# Editing a nanobody against a bacterial DUF1579 protein

The target is a bacterial DUF1579 domain-containing protein, possibly just one domain of it: MTTDFIGRPHDFDFLVGRWHIANRRLRERHVGCTEWIHFDATTQAFSHLGGLVSVDDNVFTDLGAGGLSFRTLDVAARRWNIYWVSSRDGKLSAPVSGGWNGDRGEFLGTDEDGGRTVRARFLWERLGPDRARWSQDFATIGQDGAPDGPWETNWVMDFSRLAG

The starting binder is a 124-residue nanobody: DVQLVESGGGLVQPGGSLRLSCAYSGSTSGIDAMDWYRQAPGKERELVAGILFNRYGYADSTNYADSVKGRFTISRDSAKNTVYLQMNSLKPEDTAVYYCNALEFDGRFTDNYWGQGTQVTVSS

Predicted complex (target, then binder):
Amino acid sequence: MTTDFIGRPHDFDFLVGRWHIANRRLRERHVGCTEWIHFDATTQAFSHLGGLVSVDDNVFTDLGAGGLSFRTLDVAARRWNIYWVSSRDGKLSAPVSGGWNGDRGEFLGTDEDGGRTVRARFLWERLGPDRARWSQDFATIGQDGAPDGPWETNWVMDFSRLAG
Amino acid sequence: DVQLVESGGGLVQPGGSLRLSCAYSGSTSGIDAMDWYRQAPGKERELVAGILFNRYGYADSTNYADSVKGRFTISRDSAKNTVYLQMNSLKPEDTAVYYCNALEFDGRFTDNYWGQGTQVTVSS
């Protein structure tokens, strides 16, 4: 199923430019929470190396924080790897990896949270030239690495292109 | 780790005022938001007020449940590591255990820390 999501050069060129991002993050994870924290961000995104590298530089004004996301295409594997660096500590995240099927992108990984292992999923949607959505889902996993709970969305970014 | 200690609960007459305090300690530099929740007997815990910390030193953002808007004010004193809930014009329906919560956005994760709760009773 994930083999239907293929990485190609220029897949992230839609992001080039400036964007306003309406963020929401779930207040509590894995307890059926329906309460969200909302905050705004802006970003500037670029494409490099003939469409093999995409970078965006995020400013979360309401939090007084920032983050840099970049993704690189493994051309032979036809897979993107997506990385995050937070202004809090400068640490490079483990990647999530995947690609696109039409205007939908799916990227999967595994992460550690205080001794607890989770599956991570990024979903991207290209919603026309001036709109996009990104979301992050977590699922708890068993000791064999398979998901043992449902995906729960805990962060959504709604992108609106800025002029100029 | 973050530790939260609530205080200021008690018995108050309708129309009265009460101020709750939530002192936070430990690894507090990572806190992004603090919230007050309440839970009345037989009801689900509900968000009452929240405050989003601004690390650039600009004004913090606040939000309130409709049922308390105009009557309750959340604030913080960063020098004292304390968040307050000023509750005015109290009504019997405000009777509940009030809980303080701190949130940290640790990279892509959200961590929560809870206080023990403090009882507020509004009764004649």

Numbering runs sequentially along each chain, without an antibody scheme. The site spans the target's arginine-rich stretch from Arg25 to Arg29, a greasy patch at Ile37, Phe39 and Leu63, nearby Arg88, and an acidic run from Asp111 to Asp113 beside Phe138.

All structures and binding effects here are model predictions, and experiments might disagree. Each candidate is made from the incumbent, the best design so far, and compared with it.

## CDR3 and the loops beside it

The first candidate combines D32N and F109W. Binder Asp32 forms a salt bridge with target Arg88, while binder Phe109 lies against the target's Arg29, Val118, Phe138 and acidic run. This variant is predicted to be a far weaker binder than the incumbent. The model cannot place it confidently. Losing the charge pair or fitting in a larger ring could each be responsible.

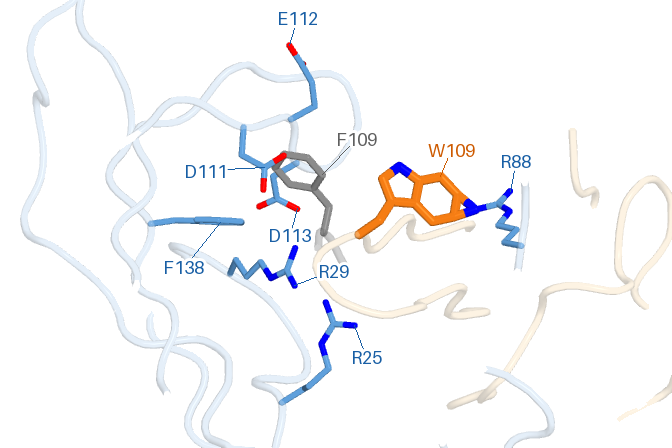
F109W near target Arg29, Asp113 and Phe138, with the old side chain gray, the new one orange and target residues blue. Each close-up shows one of several predicted models, with close polar atoms joined by dashes; only those that persist from model to model count as bonds in the text.

L103A shortens a CDR3 leucine that rests on target Arg27. Predicted recognition of the target is much poorer, and no reliable pose emerges. An arginine has a nonpolar stem below its charged tip, and alanine is probably too short to cover it.

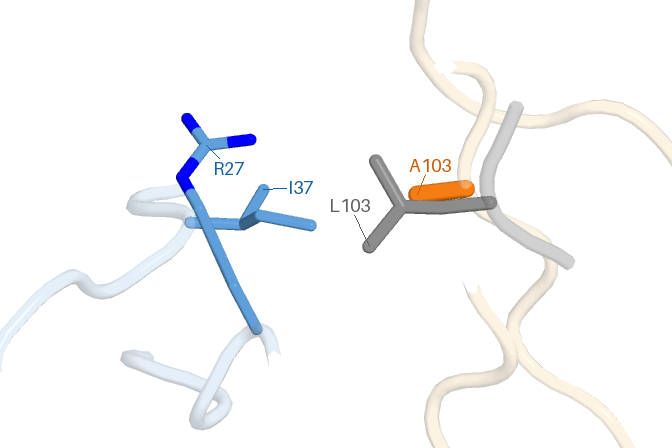
L103A beside target Arg27 and Ile37.

Next come L52G, Y56V and F105Y. Binder Leu52 contacts target Ile37, Asp62 and Leu63, binder Tyr56 sits on target Gly64, and binder Phe105 nestles among target Arg25, Ile37, Phe39 and Leu63. All told, the variant is predicted to bind far more weakly, with no dependable placement. Removing the leucine and adding a hydroxyl could both spoil the greasy patch, though neither is tested alone.

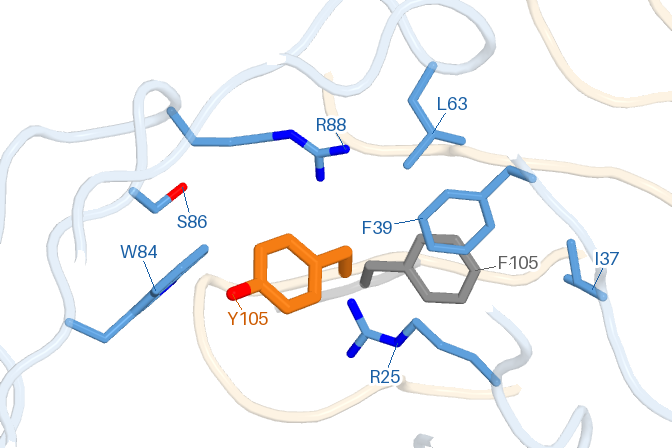
F105Y, laid onto the incumbent's pose, among target Arg25, Ile37, Phe39 and Leu63.

D35P and Y56S replace the binder's salt bridge partner for target Arg27 and its ring over target Gly64. Introduced together, they severely impair predicted binding, leaving the pose uncertain. Proline removes a charge and a backbone NH, making it a plausible culprit, but the serine may contribute.

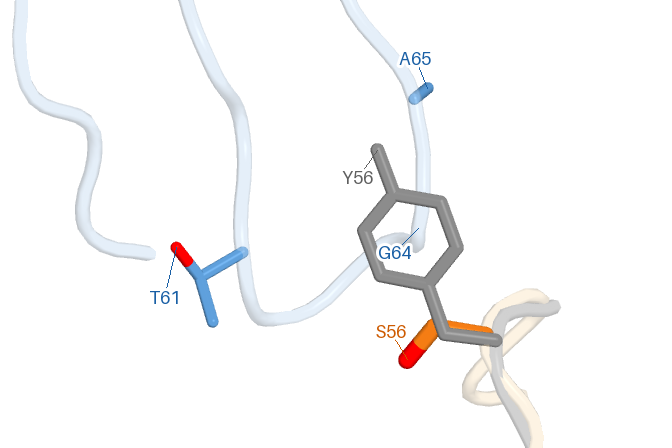
Y56S, laid onto the incumbent's pose, near target Thr61, Gly64 and Ala65.

G107P changes a CDR3 glycine whose backbone hydrogen-bonds to target Arg25. The variant is expected to bind far worse, and the model settles on no convincing complex. Glycine allows backbone angles that proline cannot adopt, so the loop probably loses the shape it needs here.

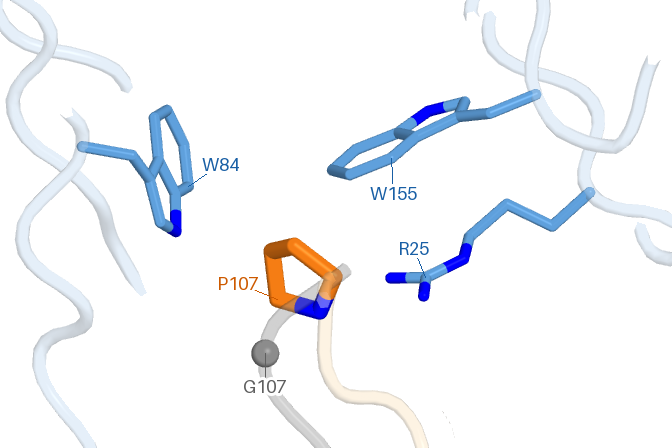
G107P, laid onto the incumbent's pose, near target Arg25, Trp84 and Trp155.

L103D and F109L alter the binder leucine on target Arg27 and the binder ring beside target Phe138. The result is a much weaker predicted binder, without a trustworthy pose. Aspartate might seem a natural partner for arginine, but it gives up nonpolar surface, while leucine at 109 lacks the ring's flat face. Either could matter.

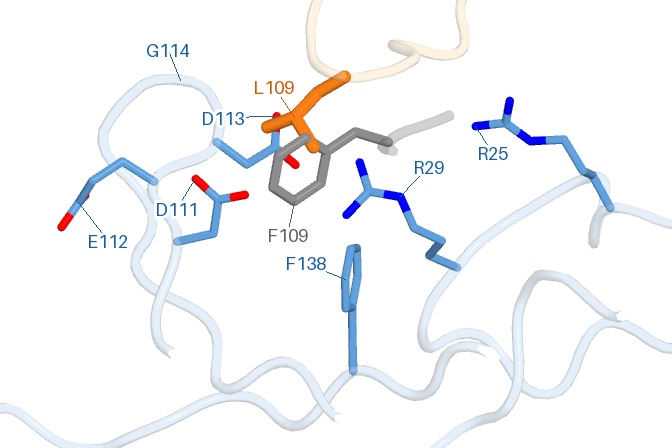
F109L, laid onto the incumbent's pose, near target Arg29, Glu112 and Phe138.

## CDR2's edge and CDR3's side chains

Y56D and Y58G remove two CDR2 rings. Tyr56 touches target Gly64, and Tyr58 has no consistent target contact. Predicted recognition is better, so this becomes the incumbent. Asp56 only grazes target Thr61 and Gly64, and Gly58 makes no steady contact either. Binder Arg55 gains packing on target Leu63, but hydrogen bonds from binder Gly30 and Asn54 disappear. The contacts do not clearly explain the gain.

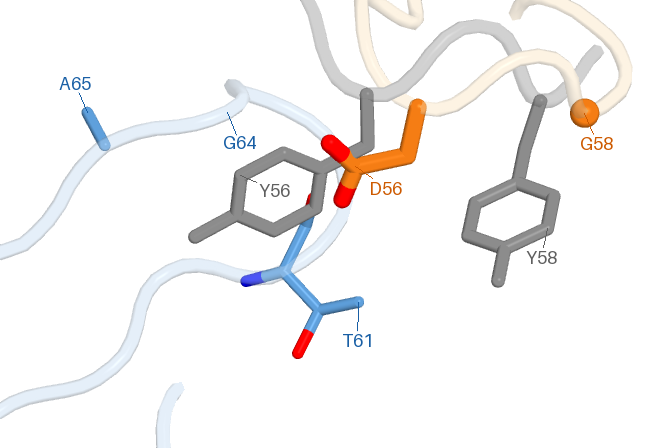
Y56D and Y58G near target Thr61, Gly64 and Ala65.

L103Y and F109M revisit the binder's contacts with target Arg27 and with the acidic run. All told, the variant binds far more weakly in the model. Tyr103 keeps target Arg27 and reaches Ile37, while Met109 retains Glu112, Asp113 and Phe138 but lets go of Arg29 and Asp111. Binder Asp106 also ends up near the like-charged target Asp89. Thinner packing at 109 may be the problem, though tyrosine's bulk could be too.

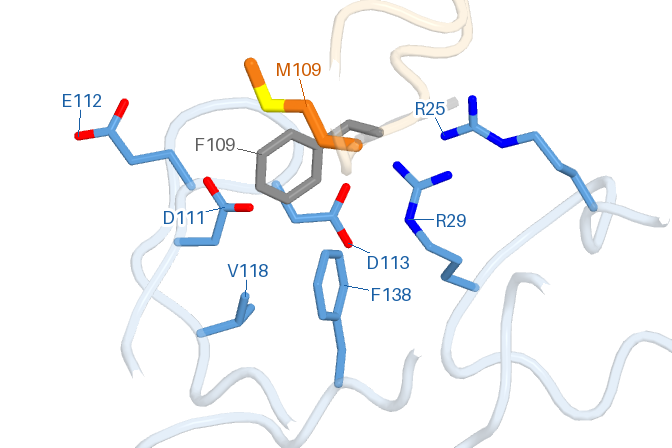
F109M among target Arg29, Asp111, Glu112, Asp113 and Phe138.

The next candidate carries F53S, R108S and D111N. Binder Phe53 brushes target Asp62 and Leu63. Binder Arg108 pairs with target Asp111 and lies against Phe122 and Gln136, and the binder's own Asp111 sits near target Asp113. Together these edits sharply impair predicted binding, and no credible pose is found. Losing the arginine's charge and reach plausibly outweighs any relief from acid repulsion.

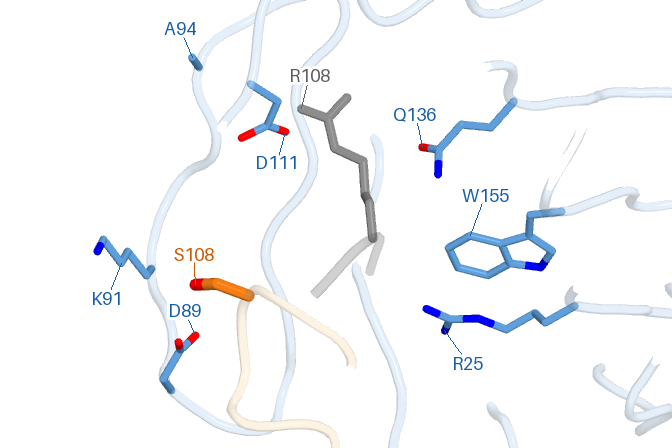
R108S, laid onto the incumbent's pose, near target Asp111, Gln136 and Trp155.

R55K edits a binder arginine that leans on target Leu63, close to the similarly charged target Arg88. The variant is expected to bind better and takes over as incumbent. Lys55 keeps the Leu63 contact and adds a backbone-to-backbone hydrogen bond with target Asp62. It is still positive and still near Arg88, so the likely benefit is a slimmer side chain that lets the loop settle.

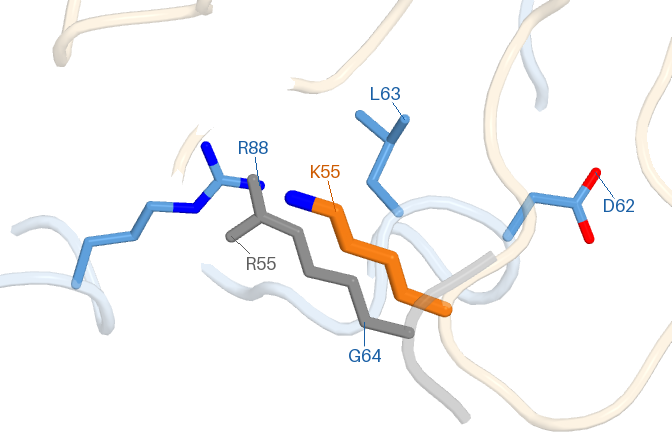
R55K beside target Asp62, Leu63 and Arg88.

## Around the target's Arg27 and Arg29

N112V replaces a binder asparagine that hydrogen-bonds to the backbone of target Arg27. This variant is about the same as the incumbent in predicted binding and is not carried forward. Valine loses the bond and only skims target Arg27 and Glu28, suggesting that this bond contributes little.

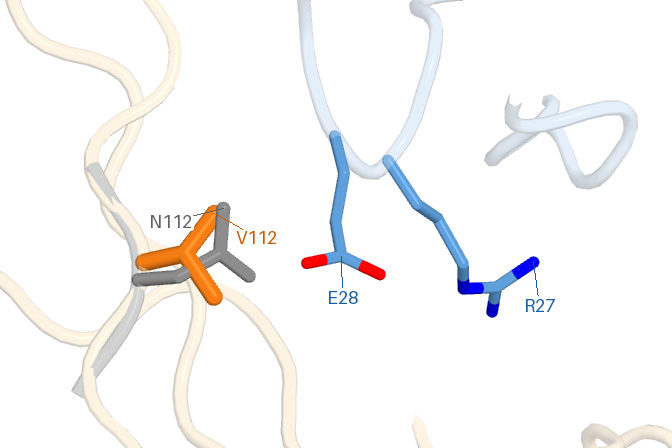
N112V beside target Arg27 and Glu28.

D35L, F109R and N112M change that same asparagine, the binder aspartate paired with target Arg27, and the ring against the acidic run. Computed recognition is far poorer, with no well-defined complex. Arginine at 109 might complement the target's acids, but it would also neighbor target Arg29. The lost salt bridge at binder position 35 is another suspect.

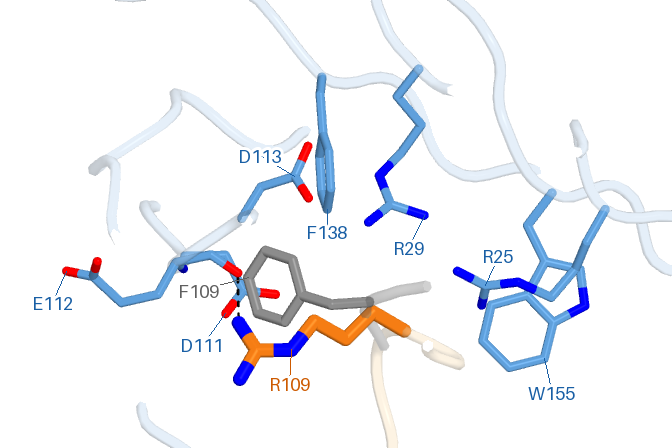
F109R near target Arg29, Asp111, Glu112 and Asp113.

L52E and F109M act on the binder leucine covering target Ile37 and Leu63, and again on Phe109. All told, predicted binding is much weaker, and the binder's position is unresolved. Glutamate puts a charge against a greasy surface, which may compound the loss of the ring.

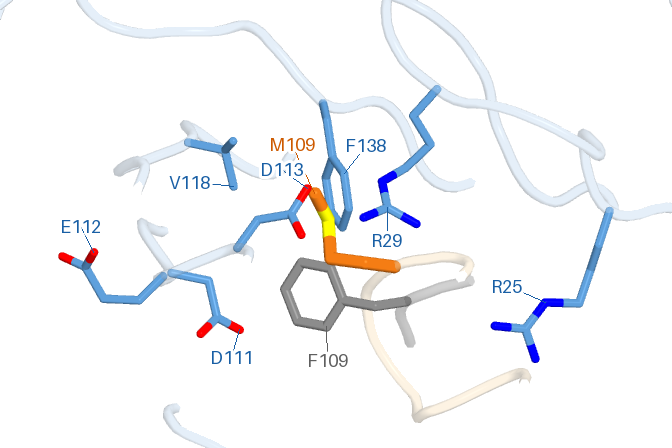
F109M, laid onto the incumbent's pose, near target Arg29, Val118 and Phe138.

L52M, F109P and T110D edit those two positions plus binder Thr110, whose backbone bonds to target Arg29. Introduced together, they greatly impair modelled binding, yielding no secure pose. Methionine is a mild substitution, so proline looks more suspect: it removes the ring and constrains a backbone that hydrogen-bonds to target Arg25. The edits cannot be separated, however.

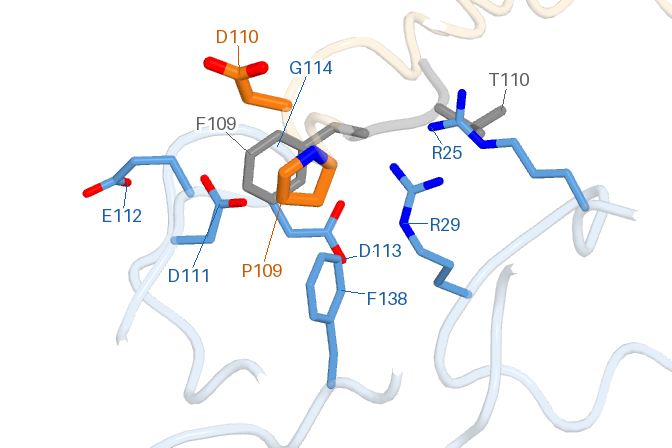
F109P and T110D near target Arg25, Arg29 and Asp113.

L103Y returns with R108P. Binder Leu103 rests on target Arg27, while binder Arg108 pairs with target Asp111 and touches Trp84, Phe122, Gln136 and Trp155. The variant is expected to bind far worse. Tyr103 adds target Ile37 and a hydrogen bond to the Arg27 backbone, but Pro108 gives up the salt bridge and Trp155. Binder Gly107 also loses its bond to target Arg25. Proline may disturb the loop, although tyrosine appears in both setbacks involving L103Y and cannot be cleared.

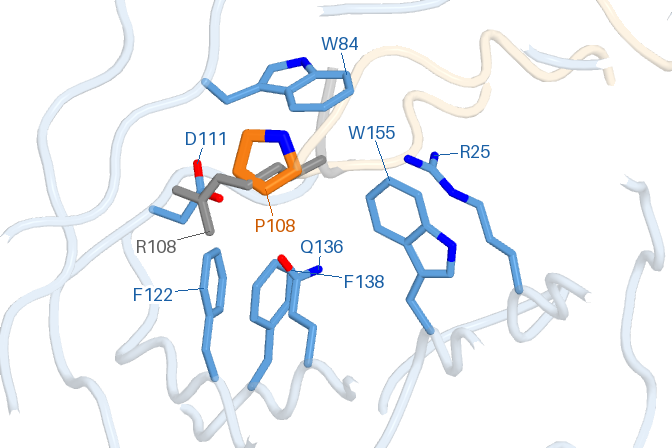
R108P among target Trp84, Asp111, Phe122, Gln136 and Trp155.

## The surface around the target's Ile37

A33V, D56T and L103I come together. Binder Ala33 hardly reaches target Ile37, binder Asp56 grazes target Asp62, and binder Leu103 contacts target Arg27. The variant is a stronger predicted binder and becomes the incumbent. Val33 and Ile103 both pack against target Ile37, which binder Leu52 releases, and Ile103 keeps Arg27. Thr56 stays peripheral, while binder Arg108 and Thr110 gain hydrogen bonds to target Arg25 and Arg29, respectively. Snugger packing and one less acid near target Asp62 could both help, but no edit earns the credit alone.

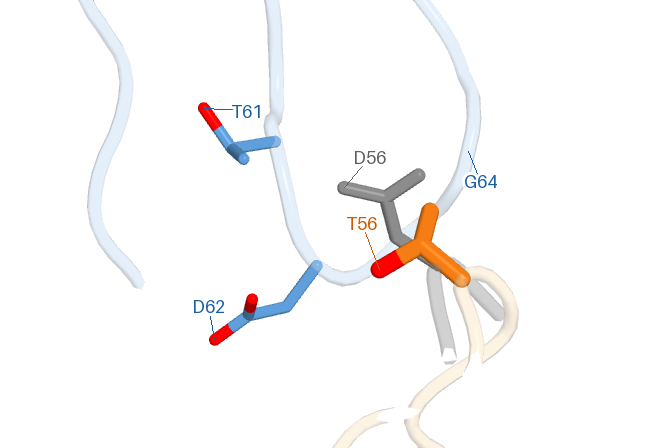
D56T near target Thr61, Asp62 and Gly64.

V33W enlarges the binder valine sitting on target Ile37. Predicted recognition is much poorer. Trp33 touches both target Ile37 and Arg27, but binder Asp35 and Ile103 lose their packing on Arg27. Despite some new contacts elsewhere, the large ring appears to crowd out better-fitting neighbors.

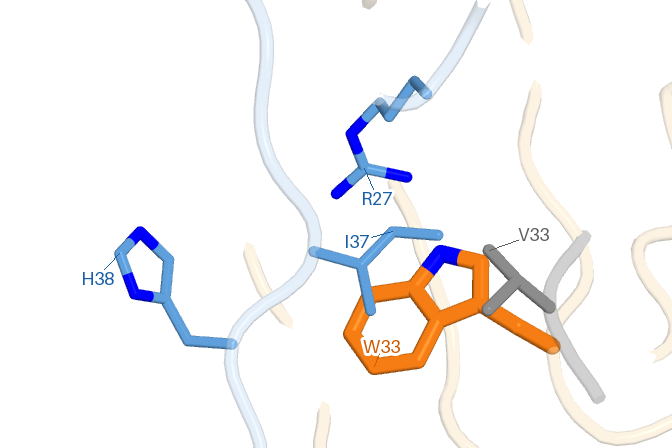
V33W near target Arg27, Ile37 and His38.

L52R and I103A replace the binder side chains on target Leu63 and on target Arg27 and Ile37. All told, the variant is computed to bind far more weakly. Arg52 merely brushes target His38, and Ala103 scarcely reaches its former partners. Binder Tyr37 picks up target Arg27, but binder Val33 and Leu47 lose packing. Stripping away nonpolar cover is the likely cost, consistent with L103A alone.

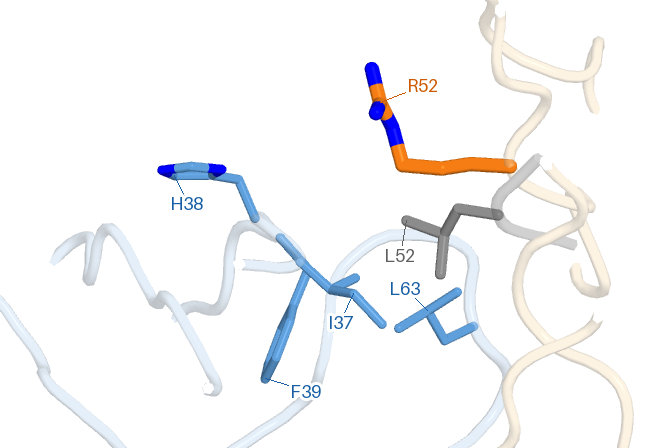
L52R near target Ile37, His38, Phe39 and Leu63.

## What the target wants

The best design carries A33V, R55K, Y56T, Y58G and L103I, and is predicted to bind far better than the start, with a confidently modelled interface: DVQLVESGGGLVQPGGSLRLSCAYSGSTSGIDVMDWYRQAPGKERELVAGILFNKTGGADSTNYADSVKGRFTISRDSAKNTVYLQMNSLKPEDTAVYYCNAIEFDGRFTDNYWGQGTQVTVSS

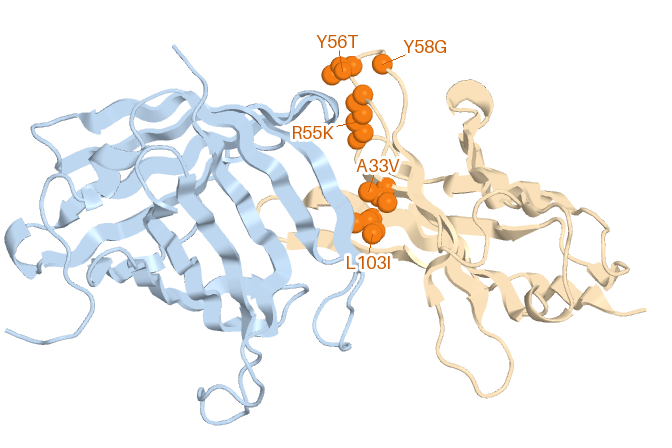
The final complex, with the target pale blue, the binder pale orange and side chains that differ from the start as orange spheres.

The predictions favor medium-sized nonpolar side chains around target Arg27, Ile37 and Leu63: binder Val33, Leu52 and Ile103, with Phe105 reaching into the greasy patch. In CDR3 they favor flexible Gly107 against target Arg25, Arg108 paired with target Asp111, and the Phe109 ring between target Arg29 and Phe138. Binder Asp32 and Asp35 supply partners for target Arg88 and Arg27. Support for positions 32, 35, 52, 105, 108 and 109 comes from contacts and combined edits, so their individual importance is less certain.

At the rim, the predictions prefer lysine to arginine at binder position 55, accept small residues at 56 and 58, and tolerate valine at 112. They argue against alanine at 103, tryptophan at 33 and proline at 107, and more tentatively against charge at 52, other prolines in the interface, or any tested replacement for Phe109.